Target, a bacterial DUF86 domain-containing protein: MPPSEKDRVRLHHMMDACRKALFFASDKTREDLENDELLALALVRLLEVIGEASKGTSEELRARCPMIKWRALAGTRDRLIHGYFDVDLDIVWKIVSVDLPQLADALADVLKQ

Starting minibinder: SELAEPIPEVLQDVLKKYKKAPPADKEKLEEMVERFRKQYGGPEHPAQDEIFKKYLDIMRALR

This is the structural model for those sequences.
């Protein structure tokens, strides 16, 4: 069954933010996050957008897509930010370099339905 | 990778934090935006420089 209209809107928001984050990180290294504060904050913002959009999806959609780590996405802010200036760059890098490519593939498959 | 597109969005987030920050953190946030301006602004990037200047002016007015 295809996703509902409301779910499709949220999935597109997630995909758009995911693709932007992958684009911004495409020629970068973990060290670049240390040396380029604007890049790091832009990526954090995009990860927060993904997490907030994921909260708006229905339980039905989430149950049908167990390959997507819905609870981890919803908890993104708490995982990344521990104060005004205390961003966990190791977690940011892991999400962008490992998790987001997998998420993009999963979102593309769901949106094809 | 080009960061020009997200600059206003990042600065809006910084300003939101700035409004709630205690004075010592306000100073650190201003210094951070000044570093952004040096790195991404300047005469080579006048449109971006103007955006950073605008937000620094707003932050200082709210000090």
């Amino acid at each position: 069954m295809p996703p509902s209209e409301k779910d499709r809107v949220r999935l597109h928001h997630m995909m758009d933010a995911c693709r932007k984050a992958l684009f911004f990180a495409s020629d970068k290294t973990r060290e670049d996050l240390e040396n380029d504060e604007l890049l790091a904050l832009a990526l954090v913002r995009l990860l927060e957008v993904i997490g907030e959009a994921s909260k708006g999806t229905s339980e039905e959609l989430r149950a049908r897509c167990p390959m997507i780590k819905w609870r981890a996405l919803a908890g993104t802010r708490d995982r990344l930010i521990h104060g005004y200036f205390d961003v966990d760059l190791d977690i940011v890098w892991k999400i962008v370099s490992v998790d987001l490519p997998q998420l993009a593939d999963a979102l593309a498959d769901v949106l094809k339905q | 990778s080009e960061l020009a597109e997200p600059i206003p969005e990042v600065l809006q987030d910084v300003l939101k934090k700035y409004k709630k920050a205690p004075p010592a953190d306000k100073e650190k946030l201003e210094e951070m935006v000044e570093r952004f301006r040096k790195q991404y602004g300047g005469p080579e990037h006048p449109a971006q420089d103007e955006i950073f200047k605008k937000y620094l002016d707003i932050m200082r007015a709210l000090r």

All structures, and all gains, losses and neutral effects, were computed rather than measured.

Round 1 tested E9G+M32I. Predicted outcome: loss of affinity. In the starting binder, Glu9 formed a salt bridge with target Arg45, and Met32 lay against target Leu41. The variant could not be placed reliably on the target, so neither mutation could be singled out. The starting sequence remained the working design.

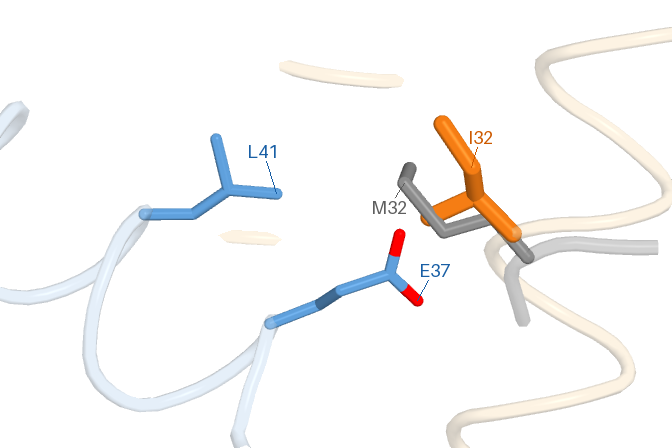
M32I with target Glu37 and Leu41, showing the old side chain in gray, the new one in orange and target residues in blue. These views use one predicted model apiece and draw its polar contacts as dashes; the description keeps to bonds found in a majority of the models.

In round 2, K28W+M32N produced weaker predicted binding. Lys28 and Met32, on the binder's second helix, had touched target Phe85 and Leu41, respectively. No dependable complex emerged, although a short, polar asparagine was plausibly a poor partner for leucine.

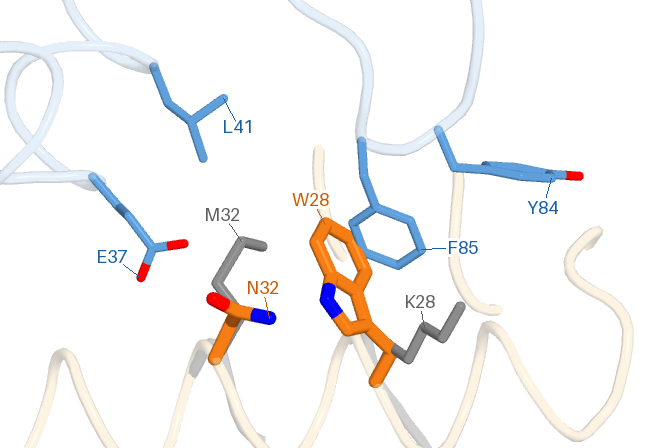
K28W+M32N laid onto the earlier pose, with target Glu37, Leu41, Tyr84 and Phe85.

For the round 3 variant, V10M+K28V+F36Y, modelled binding strength shrank. Binder Val10 and Phe36 had both rested on target Leu38 and Leu41, and binder Lys28 on target Phe85. Larger side chains may have crowded the two leucines, but the variant's position was too uncertain to tell.

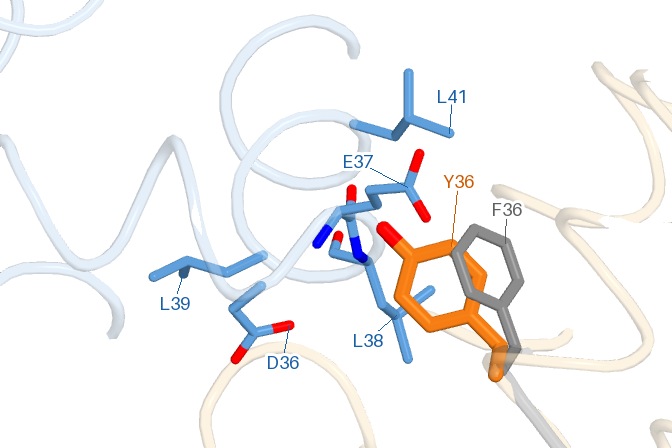
F36Y laid onto the earlier pose, with target Glu37, Leu38 and Leu41.

Round 4 changed the binder by Y18F+M32A, and the computed outcome for binding was a decline. Binder Tyr18 had made no lasting target contact, while alanine at 32 removed most of the side chain that had reached target Leu41. That truncation was the likelier cause, though there was no trustworthy pose to check.

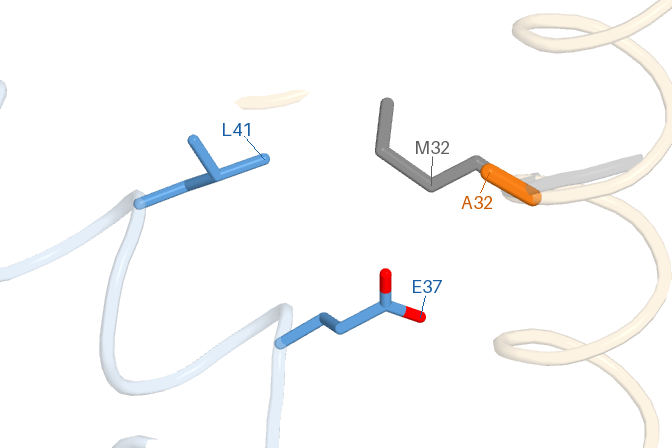
M32A laid onto the earlier pose, with target Glu37 and Leu41.

In round 5, predicted binding strength for Q39R+L62A seemed higher than for the working design. Gln39, on the binder's second helix, had only grazed target Asn35 and Asp36. Arginine hydrogen-bonded to the backbone of the former and lay against the latter in a salt bridge. Binder position 62, on the third helix, had no steady contact before or after, so arginine's reach and charge probably explained the gain. Both mutations were kept.

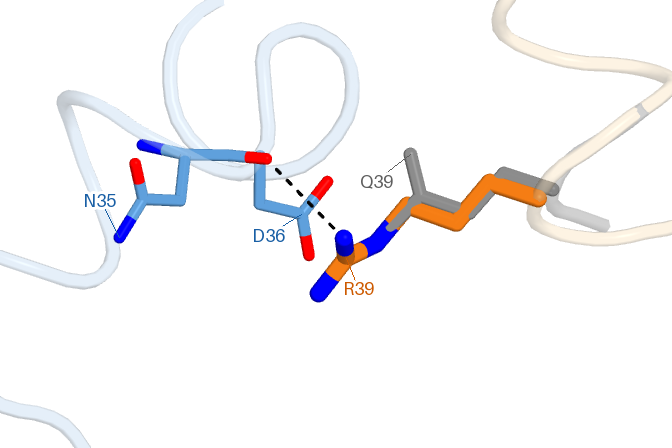
Q39R with target Asn35 and Asp36.

Round 6 tested E2W+E5D. Predicted outcome: loss of affinity. On the binder's first helix, Glu2 had leaned on target Phe23, which tryptophan only brushed despite its size. Binder Asp5, perhaps too short, lost glutamate's salt bridge to target Lys20. Binder Leu3 also came away from target Leu39.

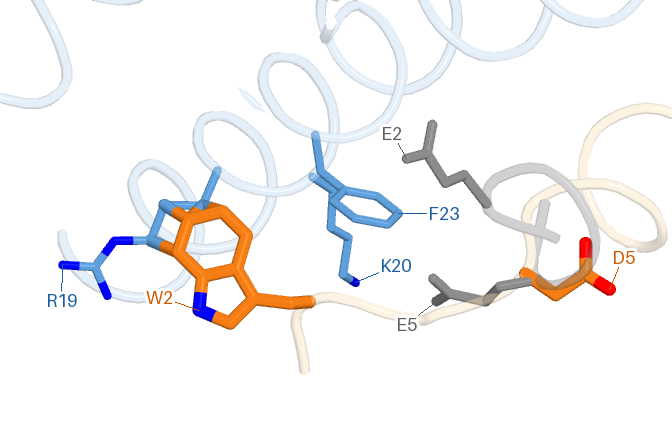
E2W+E5D with target Lys20 and Phe23, the old binder laid onto the new pose.

In round 7, E5D+M32W produced much weaker predicted binding. The binder had reached target Lys20 and Leu41 from these positions, and now had no credible placement. Since E5D had left a defined complex in round 6, suspicion fell on the bulky tryptophan replacing flexible methionine.

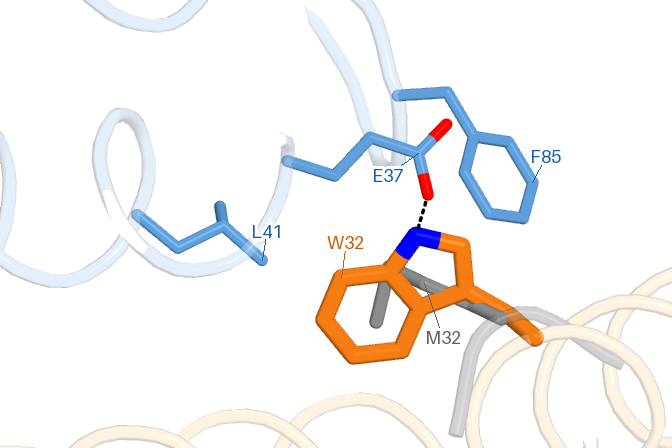
M32W with target Glu37, Leu41 and Phe85.

For the round 8 variant, L29Y+F36Y, computed binding strength shrank sharply. Binder Leu29 had met target Phe85, and binder Phe36 had covered target Glu37, Leu38 and Leu41. As in round 3, a variant carrying F36Y could not be docked with confidence. The added hydroxyl may have been hard to accommodate, but it was never tested alone.

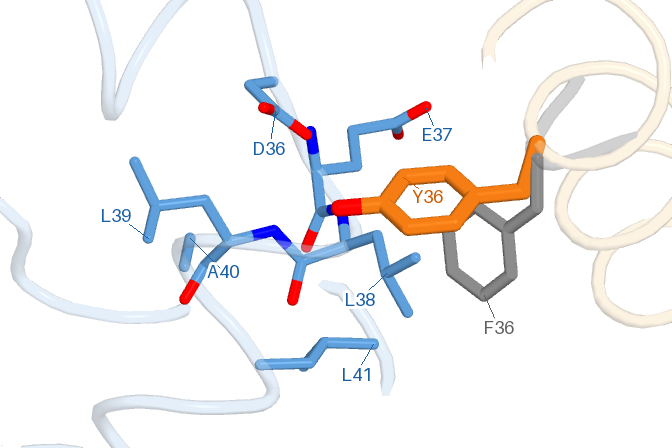
F36Y laid onto the earlier pose, with target Asp36 through Leu41.

Round 9 brought E2L+P6M+E9Q to the binder's first helix, and the predicted outcome for binding was a large improvement. Binder Leu2 kept target Phe23 and added Phe24. Binder Met6 retained proline's contacts with target Phe24 and Ala42 and extended to Arg45 and Leu46. Binder Gln9 stayed against target Arg45, trading the salt bridge for a hydrogen bond. Wider hydrophobic coverage apparently outweighed the loss of that bridge and the one from binder Glu5 to target Lys20. All three mutations were carried forward.

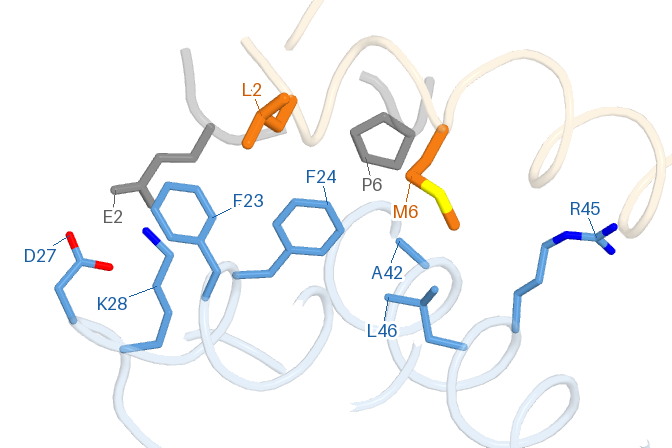
E2L+P6M with target Phe23, Phe24, Ala42, Arg45 and Leu46.

In round 10, modelled binding for D13W+K17M seemed weaker than for the working design. Binder Trp13 found target Leu41, Ile81 and Phe85 and removed a like-charge pairing with target Glu48, but gave up the salt bridge to target Arg45. Binder Gln9 also stopped packing against that arginine, while binder Met17 preserved contact with target Tyr84. The looser hold on the arginine was a plausible cost.

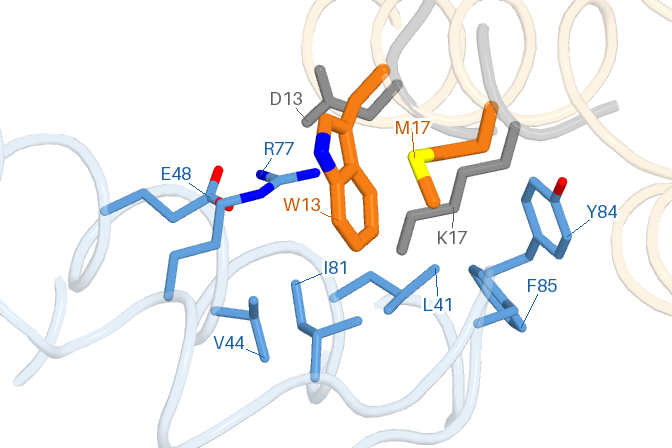
D13W+K17M with target Leu41, Ile81, Tyr84 and Phe85.

Round 11 tested M6L+D25S+R39I. Predicted outcome: a large loss of affinity. Binder Leu6 held target Phe24 and Leu46 but no longer reached Ala42 or Arg45. Binder Ser25 kept target Tyr84 and lost Phe85, and binder Ile39 forfeited the polar links to target Asn35 and Asp36. Shorter side chains seemed to have undone parts of both earlier gains.

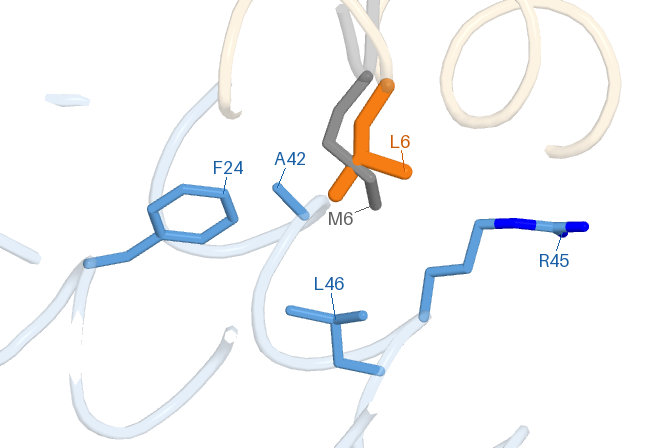
M6L with target Phe24, Ala42, Arg45 and Leu46.

In round 12, L2W+K17W+F36K produced weaker computed binding. Binder Trp2 retained target Phe23 and Phe24, binder Trp17 moved from target Tyr84 to Leu41 and Phe85, and binder Lys36 gained salt bridges to target Asp36 and Glu37. Elsewhere, packing against target Arg45 was lost at binder positions 9 and 13. That loss, or the cost of placing a charge against target Leu38, may have outweighed the new bridges.

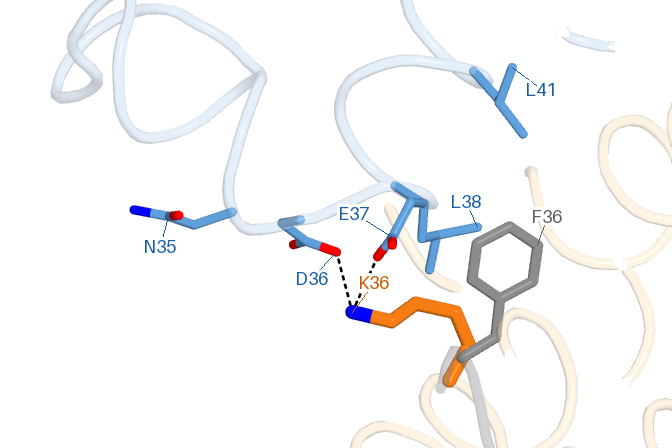
F36K with target Asp36, Glu37 and Leu38.

For the round 13 variant, I7W+K17I, predicted binding strength shrank greatly. Binder positions 7 and 17 still touched target Leu38 and Tyr84, respectively, and target Phe85 merely exchanged binder Asp25 for Met32. The contacts did not explain so large a drop.

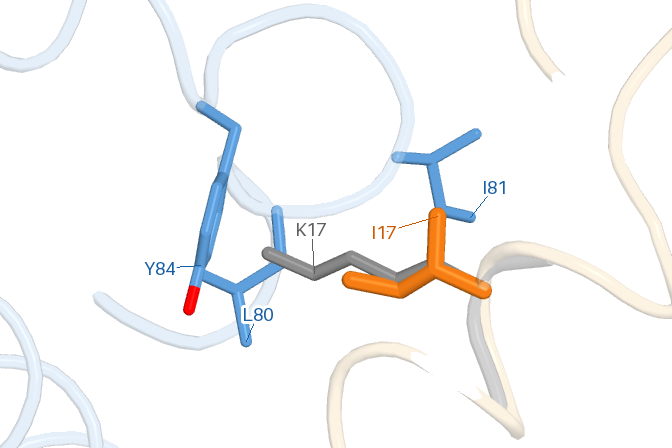
K17I with target Leu80, Ile81 and Tyr84, the old binder laid onto the new pose.

Round 14 changed the binder's second helix by L29M+F36M, and the modelled outcome for binding was an improvement. The methionines kept their predecessors' partners: target Phe85 for position 29, and target Glu37 and Leu38 for position 36. Binder Leu3 regained target Leu38, while binder Met6 and Lys17 left target Arg45 and Tyr84, respectively. Binder Asp13 no longer sat near the like charge of target Glu48. Flexible side chains may have let the helices settle more comfortably. Both mutations entered the working design.

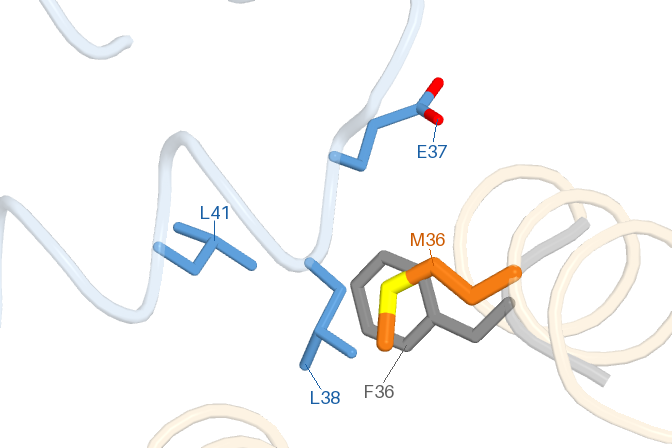
F36M with target Glu37, Leu38 and Leu41.

In round 15, expected binding strength for L3Q+R35Y was far lower than for the working design. Binder Gln3 stayed among target Phe24, Leu38 and Leu39 and added a hydrogen bond to target Asp36. Binder Tyr35 touched target Glu37 without arginine's salt bridge. An amide in greasy surroundings and the missing charge pair could both have contributed.

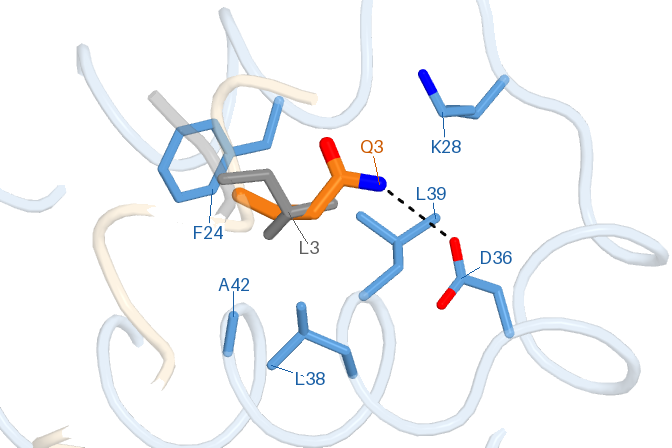
L3Q with target Phe24, Asp36, Leu38 and Leu39.

Round 16 tested L2D+L11F+R35K. Predicted outcome: loss of affinity. Binder Asp2 lost target Phe23 and only skimmed Phe24, suggesting that a short carboxylate suited those rings poorly. Binder Lys35 touched target Glu37 but, despite its charge, did not preserve the salt bridge. Binder position 11 stayed out of steady contact.

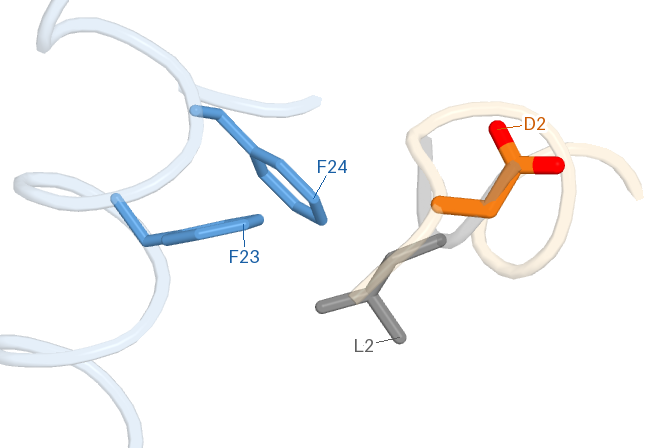
L2D with target Phe23 and Phe24.

In round 17, L3H+D13Y produced much weaker modelled binding. Binder His3 hydrogen-bonded to target Asp36 and kept Leu38, but lost Phe24 and Leu39. Binder Tyr13 lay along target Val44, Arg45 and Glu48, hydrogen-bonding to the glutamate in place of the salt bridge to the arginine. The new hydrogen bonds apparently did not repay the lost packing and charge pairing.

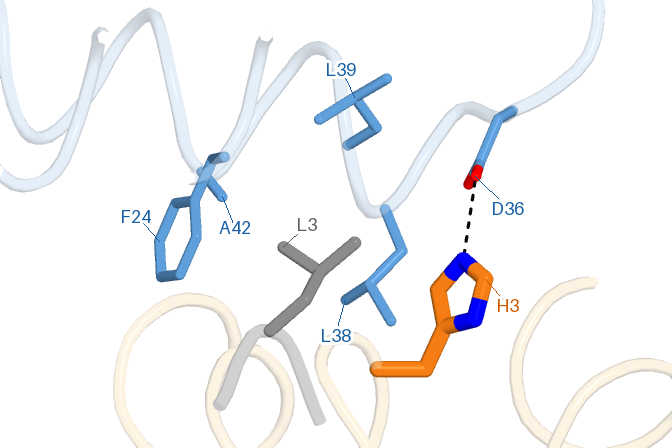
L3H with target Phe24, Asp36, Leu38 and Leu39.

For the round 18 variant, Q9V+D25N, predicted binding strength persisted at about the same level. Binder Val9 touched target Arg45 without glutamine's hydrogen bond, and binder position 25 went from grazing target Tyr84 to resting on Phe85. Either both effects were small or they cancelled. The mutations were not adopted.

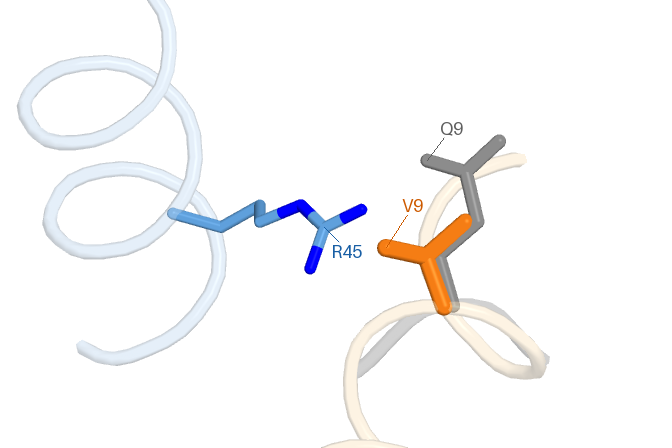
Q9V with target Arg45.

Round 19 changed the binder by R35L+Y40I, and the computed outcome for binding was a decline. Binder Leu35 lost the salt bridge to target Glu37, and binder Ile40 kept target Leu38 but lost tyrosine's packing and hydrogen bond with target Asp36. Binder Gln9 also lost its hydrogen bond to target Arg45. A new bridge from binder Arg39 to target Glu37 seemed insufficient to compensate.

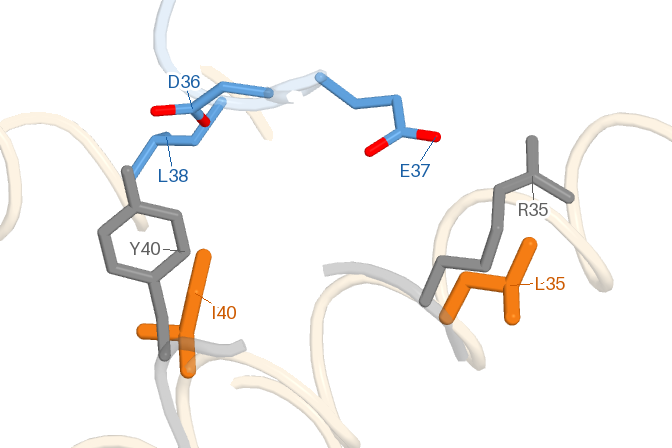
R35L+Y40I with target Asp36, Glu37 and Leu38.

The best design was that of round 14, carrying E2L+P6M+E9Q+L29M+F36M+Q39R+L62A. It had a confidently modelled interface and was predicted to bind far better than the start.

Final sequence: SLLAEMIPQVLQDVLKKYKKAPPADKEKMEEMVERMRKRYGGPEHPAQDEIFKKYLDIMRAAR

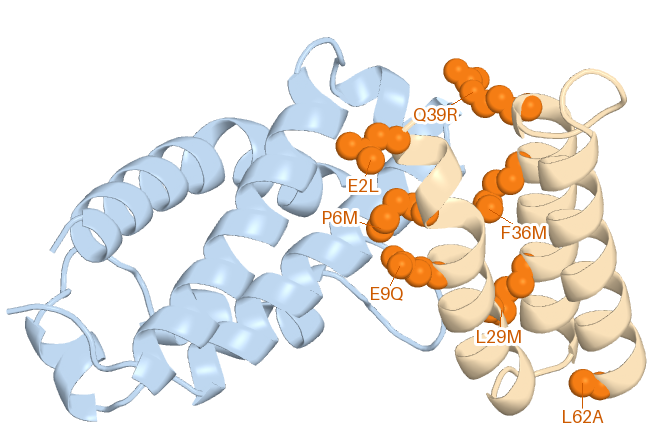
The final complex, with the target pale blue, the binder pale orange and side chains that differ from the start as orange spheres.

Although mutations were always tested in groups, the predictions favored a recognizable pattern. The binder's first helix did best with a hydrophobic face: Leu2, Leu3, Met6, Ile7 and Val10, spread over target Phe23, Phe24, Leu38, Leu39, Leu41, Ala42 and Leu46. On its second helix, flexible methionines at 29, 32 and 36 suited target Phe85, Leu41 and Leu38. Around these, the favored partners were polar: binder Asp13 for target Arg45, binder Arg35 for target Glu37, and binder Arg39 and Tyr40 for target Asp36. Binder position 9 appeared not to need a charge. The predictions disfavored variants that replaced binder Met32, put polar residues at 3, aspartate at 2, or tyrosine or lysine at 36, introduced tryptophan at the interface, or gave up the salt bridges from 13, 35 and 39.